# Reading a nanobody interface with a DUF4258 protein

The starting design is a nanobody of 116 residues that meets its target mainly through the CDR2 and CDR3 loops, with help from CDR1. The target is a bacterial DUF4258 domain-containing protein, possibly just one domain of it.

Starting design: EVKLVESGGGLVQPGGSLRLSCAASGSLSRFVIVGWYRQTPGKQRDLVADILDTGRAKYGDSVKGRFTISRDNTKNTVYLQMNSLKPEDTAVYYCYGDRLDYGEYWGQGTQVTVSS

Target: MKPIRLTKHARGYFERRGFTVDEVETAIRSETWQSAEKGRLECAREYEFGRDWNGCRYAWKKVNPIFVEEETEIVVITVYTFYY

A model of the two together, with the target as the first chain:
Amino acid sequence: MKPIRLTKHARGYFERRGFTVDEVETAIRSETWQSAEKGRLECAREYEFGRDWNGCRYAWKKVNPIFVEEETEIVVITVYTFYY
Amino acid sequence: EVKLVESGGGLVQPGGSLRLSCAASGSLSRFVIVGWYRQTPGKQRDLVADILDTGRAKYGDSVKGRFTISRDNTKNTVYLQMNSLKPEDTAVYYCYGDRLDYGEYWGQGTQVTVSS
Repeated sequence: MKPIRLTKHARGYFERRGFTVDEVETAIRSETWQSAEKGRLECAREYEFGRDWNGCRYAWKKVNPIFVEEETEIVVITVYTFYY
Repeated sequence: EVKLVESGGGLVQPGGSLRLSCAASGSLSRFVIVGWYRQTPGKQRDLVADILDTGRAKYGDSVKGRFTISRDNTKNTVYLQMNSLKPEDTAVYYCYGDRLDYGEYWGQGTQVTVSS
């Protein structure tokens, strides 16, 4: 399996967007990859959440990494999250 | 061998402006992320700004609205326009990049001092 590396840009969003490395890796390893802008790839995985986030309660969190597959590694450029 | 080299640092009065430049010795287009971090003695490097190859930028909270990052892939150069400078902006500013295939690159740093 190719190693997965999160850029500093992606890691800078851990707190603001509420995702973990494990959630990103699980999504990339488990979900179908789709095309994103500029030749990038994306996937998404839903997780049960059931807690407050930024003052509102949400049942679910979706983690949506945007990444590139290189010859020797997978590079995660950024990660989006959605709460609902 | 790819190197990032900063320029444009110096001494400036509060309220003043500086423009930092970071020249890449190779193609900047291979850098998926380029940006600027800063460090004061005894502290970790903090994000000032970064910009993706798509043009999307991110700023640290303390500089948002005062600093502007840009990249010019034809000149292989990243710029940081710093306006309304404050004494708190005094730091060593490092150019930073993440190059596909090779990972993270850092420049040598350039000193910015904001003092009356």

Every structure and change in binding described here is computed, not measured. Numbering runs sequentially along each chain and follows no antibody scheme.

The binder's CDR2 lies against the target's helical His9 and Tyr13 and reaches Lys38, Arg40, Ile77 and Tyr80. CDR1 touches the target's Thr7, His9 and Ile77, while CDR3 meets its Arg5, Lys8, Glu70 and Val75. Each mutant is built on the running best and compared with it.

## 1. R56E+Y59M

In CDR2, Arg56 hydrogen-bonds to the target's Tyr80, and Tyr59 has no steady contact. With R56E+Y59M, would the binder hold on more firmly?

Yes, far more firmly, the prediction says, and this becomes the running best. Glu56 hydrogen-bonds to the target's His9, Thr78 and Tyr80 and forms a salt bridge with its Arg17. Met59's backbone bonds to the target's Arg16. An acid plausibly suits this basic patch, though the changes share the credit.

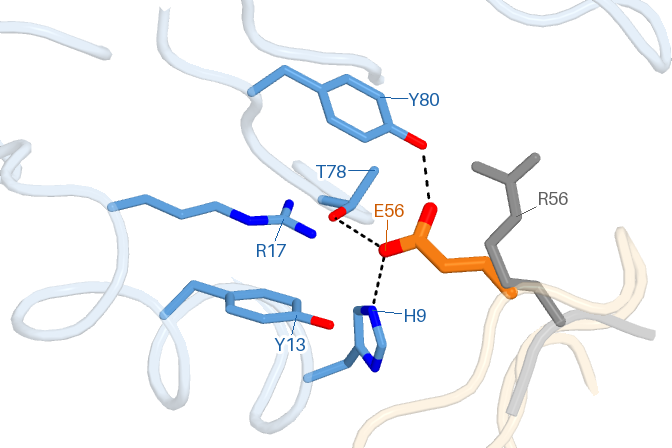
R56E beside the target's His9, Arg17, Thr78 and Tyr80, with the old side chain gray, the new one orange and target residues blue. Dashes in these pictures mark polar contacts in a single prediction; the text follows the consensus of the predictions, so the two can differ.

## 2. T54V+Y96S

Thr54 in CDR2 touches the target's Lys38, and Tyr96 in CDR3 rests against its Lys8. Is predicted binding diminished by T54V+Y96S?

Yes, greatly. The model cannot place this mutant reliably. Losing threonine's hydroxyl or tyrosine's ring could be responsible, but there are no dependable contacts to consult.

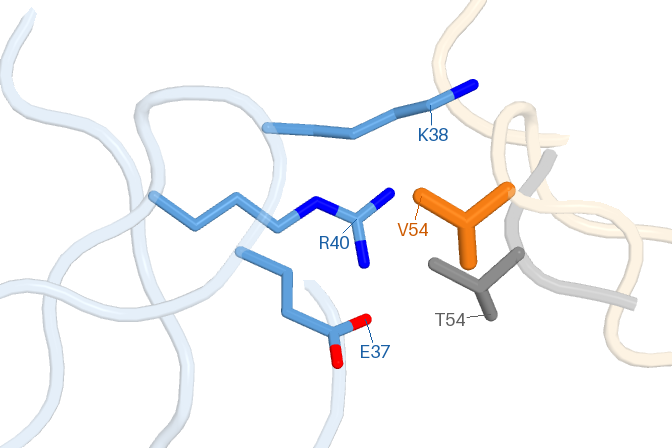
T54V near the target's Glu37, Lys38 and Arg40.

## 3. D50L+D53R

In CDR2, Asp50 hydrogen-bonds to the target's His9, while Asp53 touches its Lys38 and pairs with its Arg40. Would D50L+D53R beat the running best?

Probably not; it is predicted to fall far short, with no trustworthy binding position. Leucine's side chain cannot hydrogen-bond, and arginine would face positive charges, so either may hurt.

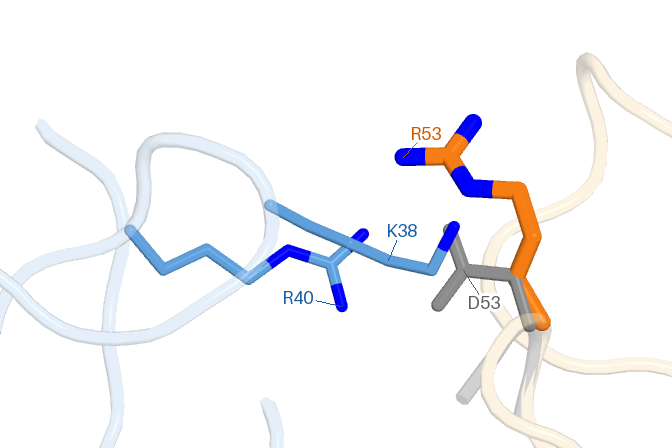
D53R laid onto the earlier design's pose, by the target's Lys38 and Arg40.

## 4. D53W+D98H

Asp53 forms a salt bridge with the target's Arg40, and CDR3's Asp98 grazes its Arg5 and Thr7. Does D53W+D98H improve predicted binding?

No, it declines steeply, and the mutant's placement is uncertain. Trading a small, charge-paired acid for bulky tryptophan is a plausible cause, though His98 may contribute.

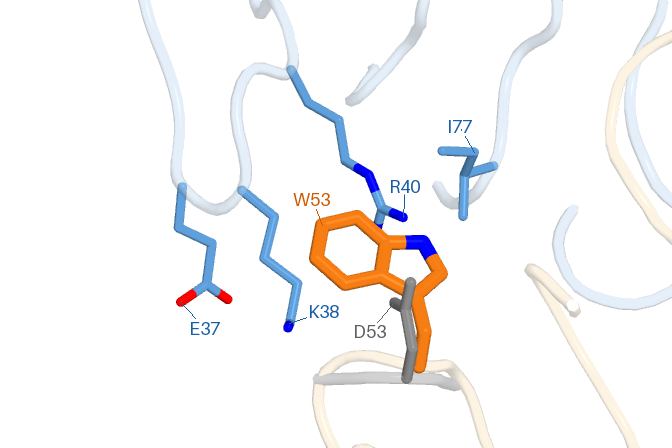
D53W laid onto the earlier design's pose, near the target's Glu37, Lys38, Arg40 and Ile77.

## 5. K58L

Lys58 in CDR2 lies against the target's His9 and Tyr13. Would you keep K58L or drop it?

Keep it; predicted binding improves, making it the running best. Leu58 retains those contacts and adds the target's Gly12, while Ala57's backbone now bonds to the target's Tyr13. A compact, nonpolar side chain probably fits the helix face that glycine leaves open.

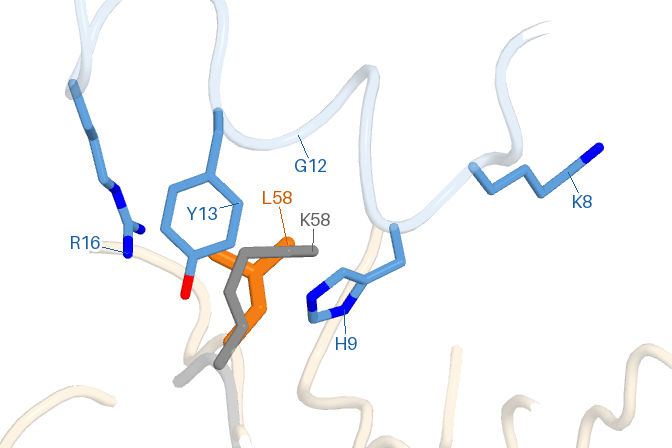
K58L against the target's His9, Gly12 and Tyr13.

## 6. L58N+D101E

Leu58 covers the target's His9, Gly12 and Tyr13, and CDR3's Asp101 sits near its like-charged Glu70 and Glu73. If the running best acquires L58N+D101E, which way does binding move?

Downward, the model predicts. Asn58 gains a hydrogen bond to the target's Arg16 but leaves His9 and Gly12, and Glu101 still faces the target's Glu70. Lost nonpolar contact may outweigh the new bond.

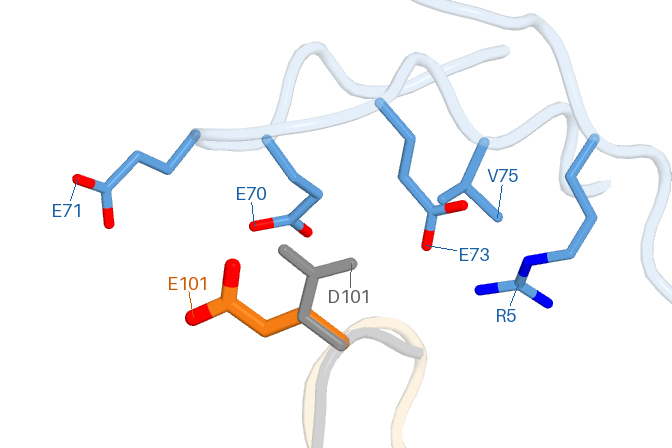
D101E near the target's Glu70 and Glu73.

## 7. V32L+D53Q

Val32 in CDR1 rests on the target's Ile77, and Asp53 pairs with its Arg40. Would V32L+D53Q give a firmer hold?

No, a much weaker one is predicted. Leu32 only skims the target's Ile77 and its surroundings, and Gln53 reduces the salt bridge to a hydrogen bond. Both poorer fit and lost charge could matter.

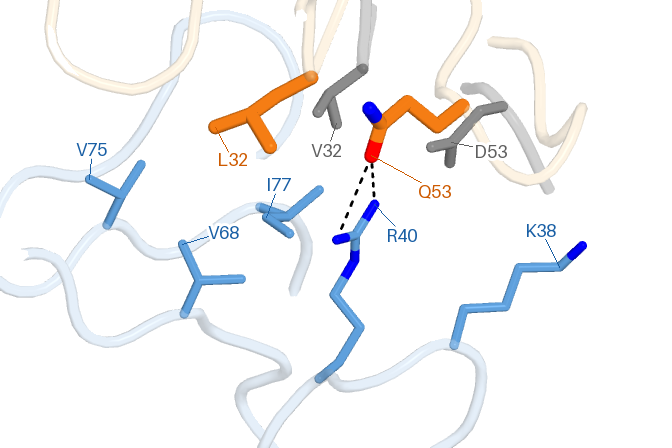
V32L+D53Q near the target's Lys38, Arg40, Val68, Val75 and Ile77.

## 8. D53E+A57E

Asp53 meets the target's Lys38 and Arg40, while CDR2's Ala57 bonds to its Tyr13 through the backbone. Does D53E+A57E diminish binding?

Yes, by prediction. Glu53 keeps the salt bridge but loses contact with the target's Lys38, and Glu57 keeps the backbone bond. Length may matter as well as charge at 53, although the change at 57 clouds that reading.

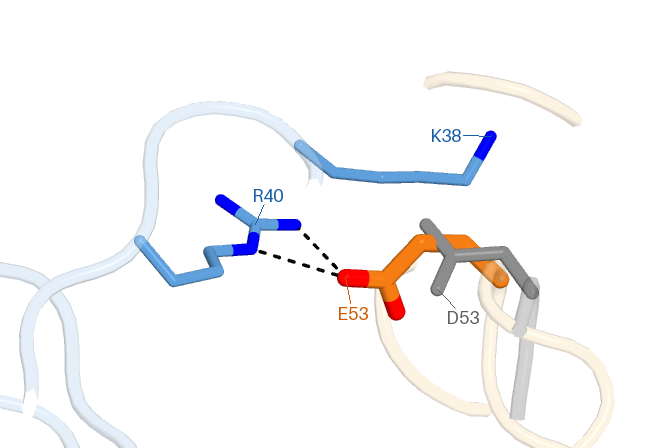
D53E beside the target's Lys38 and Arg40.

## 9. A57K+D101S

Ala57 offers only its backbone to the target's Tyr13, and Asp101 lies close to its Glu70 and Glu73. If built, would A57K+D101S outdo the running best?

Most likely, yes; it is predicted to bind better and takes over. Lys57 preserves the backbone bond. Ser101 touches the target's Glu70 and hydrogen-bonds to its Glu73. Relief of charge repulsion is a reasonable explanation, but neither change is tested alone.

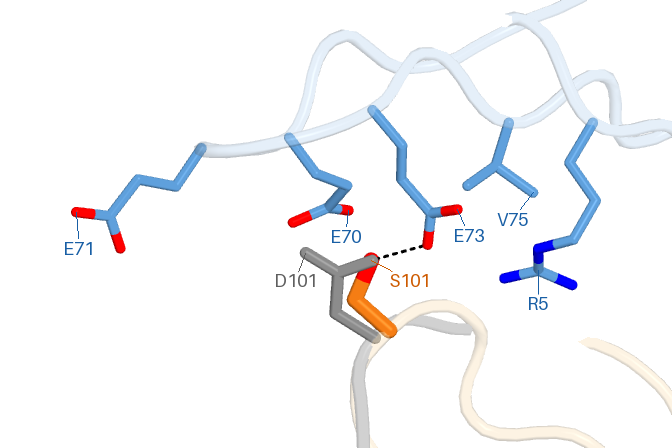
D101S beside the target's Glu70 and Glu73.

## 10. L100N

Leu100 in CDR3 nestles against the target's Val68, Val75 and Ile77, its backbone bonding to Arg5. Does L100N improve on the running best?

No, predicted binding declines sharply. Asn100 keeps the backbone bond but, within that patch, touches only the target's Val75. A polar amide probably covers these hydrophobic strand residues poorly.

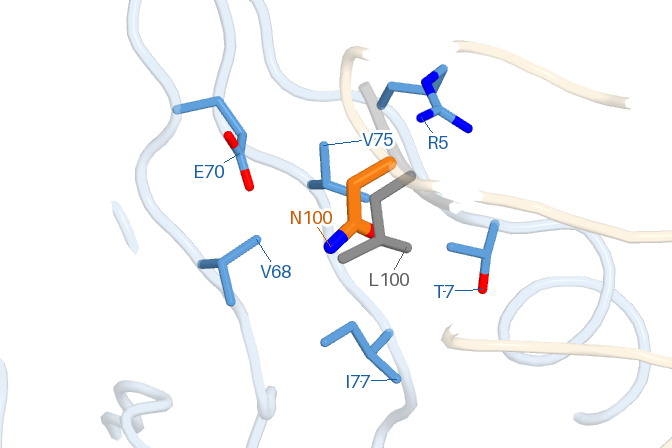
L100N facing the target's Val68, Val75 and Ile77.

## 11. I33N+E56G

Ile33 in CDR1 touches the target's Thr7 and His9, and Glu56 bonds to its His9, Arg17, Thr78 and Tyr80. Is I33N+E56G one to keep or drop?

Drop it; predicted binding suffers. Asn33 loses the target's Thr7, and Gly56 merely brushes its His9. Removing the glutamate's network probably costs something, and the change at 33 may too.

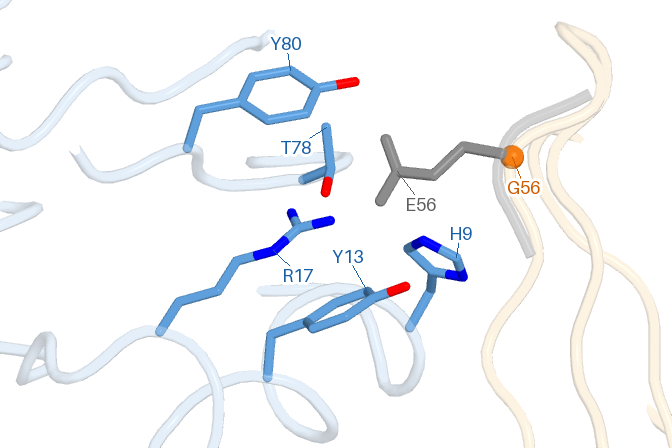
E56G near the target's His9, Arg17, Thr78 and Tyr80.

## 12. S101Q

Ser101 touches the target's Glu70 and hydrogen-bonds to its Glu73. Which direction would S101Q move binding?

Probably nowhere; the prediction stays about flat, and serine remains. Gln101 bonds to the target's Glu70 instead, while Leu100 loses its contacts with the target's Arg5 and Val75. This acidic loop seems to accept either neutral, polar partner.

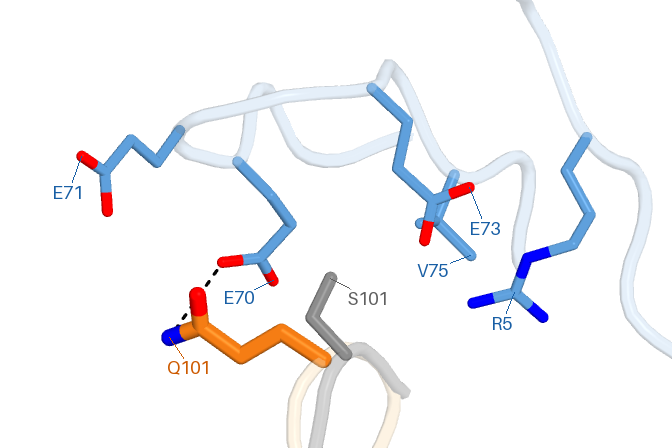
S101Q beside the target's Glu70 and Glu73.

## 13. D98H+L100I

Asp98 grazes the target's Thr7, and Leu100 spans its Val68, Val75 and Ile77. Would the binder grip more firmly with D98H+L100I?

No, less firmly in the model. His98 settles against the target's Thr7, but Ile100 retains only Val68 and loses the backbone bond to Arg5. Ser101's contacts also disappear. Isoleucine's branching near the backbone may fit badly, though His98 could share the blame.

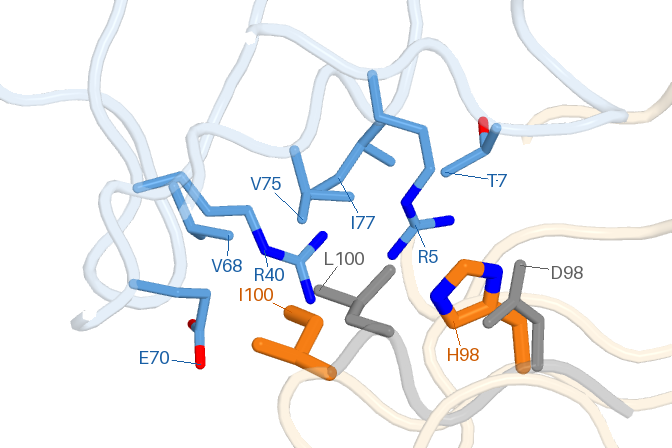
D98H+L100I near the target's Arg5, Thr7, Val68, Val75 and Ile77.

## 14. E56F

Glu56 hydrogen-bonds to the target's His9, Thr78 and Tyr80 and pairs with its Arg17. Is binding diminished in the E56F mutant?

Yes, the predicted loss is large. Phe56 makes only glancing contact with the target's His9 and Tyr80, and Leu52 loses the target's Thr78. This isolated change suggests that the site wants a charged hydrogen-bond acceptor, which a ring cannot replace.

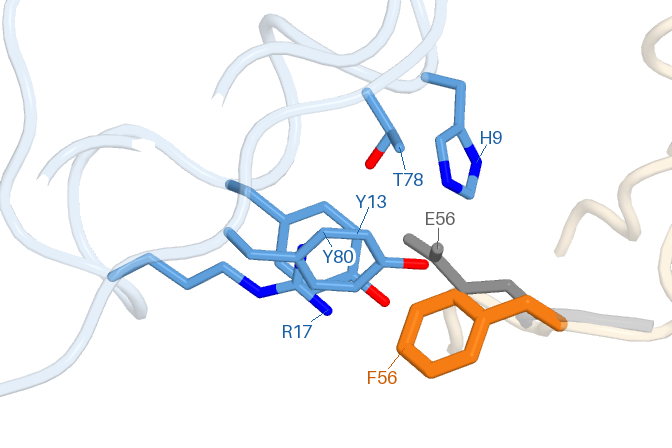
E56F among the target's His9, Arg17, Thr78 and Tyr80.

## 15. D50N

Asp50 touches and hydrogen-bonds to the target's His9. Would a D50N mutant beat the running best?

Probably not; it is expected to fall short. Asn50 hardly reaches the histidine, and Glu56 loses its salt bridge to the target's Arg17. Since the shapes are so similar, the carboxylate itself appears to matter.

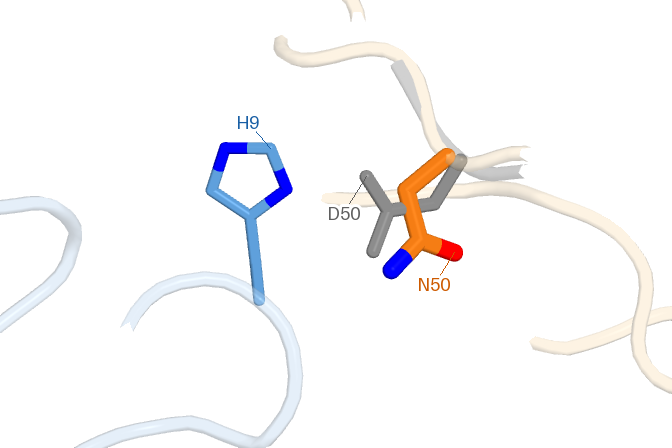
D50N beside the target's His9.

## 16. L58F

Leu58 now lies along the target's His9, Gly12, Tyr13 and Arg16. Does L58F bring better binding?

No, a decline is predicted. Phe58 keeps the other contacts but loses the target's His9. Being nonpolar seems insufficient here, as a rigid ring may follow the helix less closely than leucine.

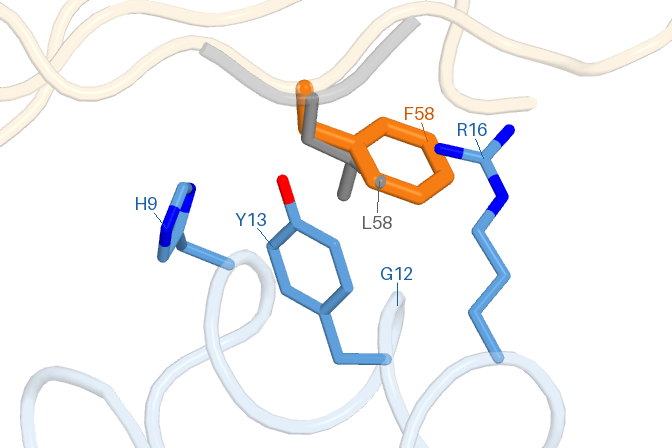
L58F against the target's His9, Gly12, Tyr13 and Arg16.

## 17. I33F+L52K

Ile33 touches the target's Thr7 and His9, while CDR2's Leu52 rests on its His9, Ile77 and Thr78. Should I33F+L52K be kept or dropped?

Dropped; predicted binding suffers badly. Phe33 reaches the target's Ile77, which Val32 loses. Lys52 pairs with the target's Glu37 but approaches its like-charged Arg40 and leaves His9 and Thr78. Crowding and misplaced charge may both disturb the interface's center.

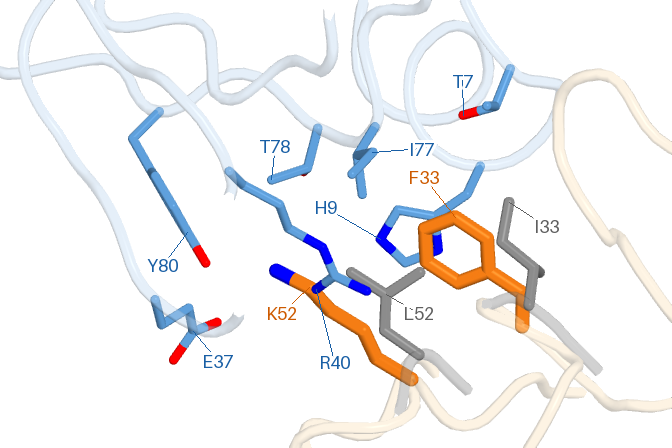
I33F+L52K near the target's His9, Glu37, Arg40, Ile77 and Thr78.

## 18. D50Y+E56K

Asp50 and Glu56 both hydrogen-bond to the target's His9, and Glu56 also pairs with its Arg17. Where would D50Y+E56K take binding?

Far downward, by prediction, with no reliable placement. Both acids are gone and lysine would face the target's Arg17, which fits the earlier losses at these positions.

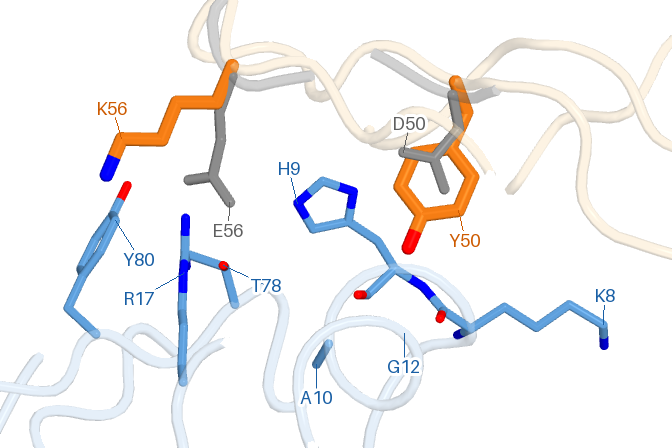
D50Y+E56K laid onto the earlier design's pose, near the target's His9, Arg17, Thr78 and Tyr80.

## What this target wants

The overall best is mutant 9, which carries R56E+A57K+K58L+Y59M+D101S. It is predicted to bind far better than the start, with a confidently modelled interface.

Final design: EVKLVESGGGLVQPGGSLRLSCAASGSLSRFVIVGWYRQTPGKQRDLVADILDTGEKLMGDSVKGRFTISRDNTKNTVYLQMNSLKPEDTAVYYCYGDRLSYGEYWGQGTQVTVSS

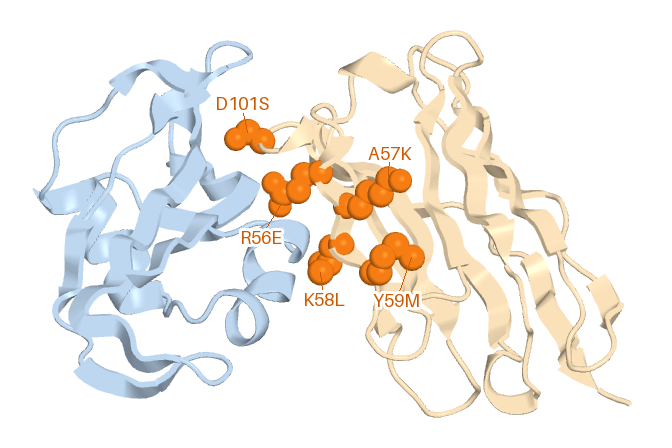
The whole final complex, with the target pale blue, the binder pale orange and side chains that differ from the start as orange spheres.

The predictions favor acids in CDR2: Asp50 at the target's His9, Glu56 among its His9, Arg17, Thr78 and Tyr80, and, on evidence from paired changes only, Asp53 at its Arg40. They favor leucine at binder position 58, along the target's helix, and at 100, over its Val68, Val75 and Ile77. At 101, neutral serine or glutamine suits the target's acidic loop.

Val32, Ile33, Leu52, Thr54 and Tyr96 also carry the binder's interface and look worth retaining, though none is changed alone. Lys57 and Met59 bond through their backbones, so their side-chain needs remain open.

The predictions argue against removing or reversing the CDR2 acids, placing an acid beside the target's Glu70 and Glu73, and exchanging the well-fitted leucines for polar or differently shaped residues.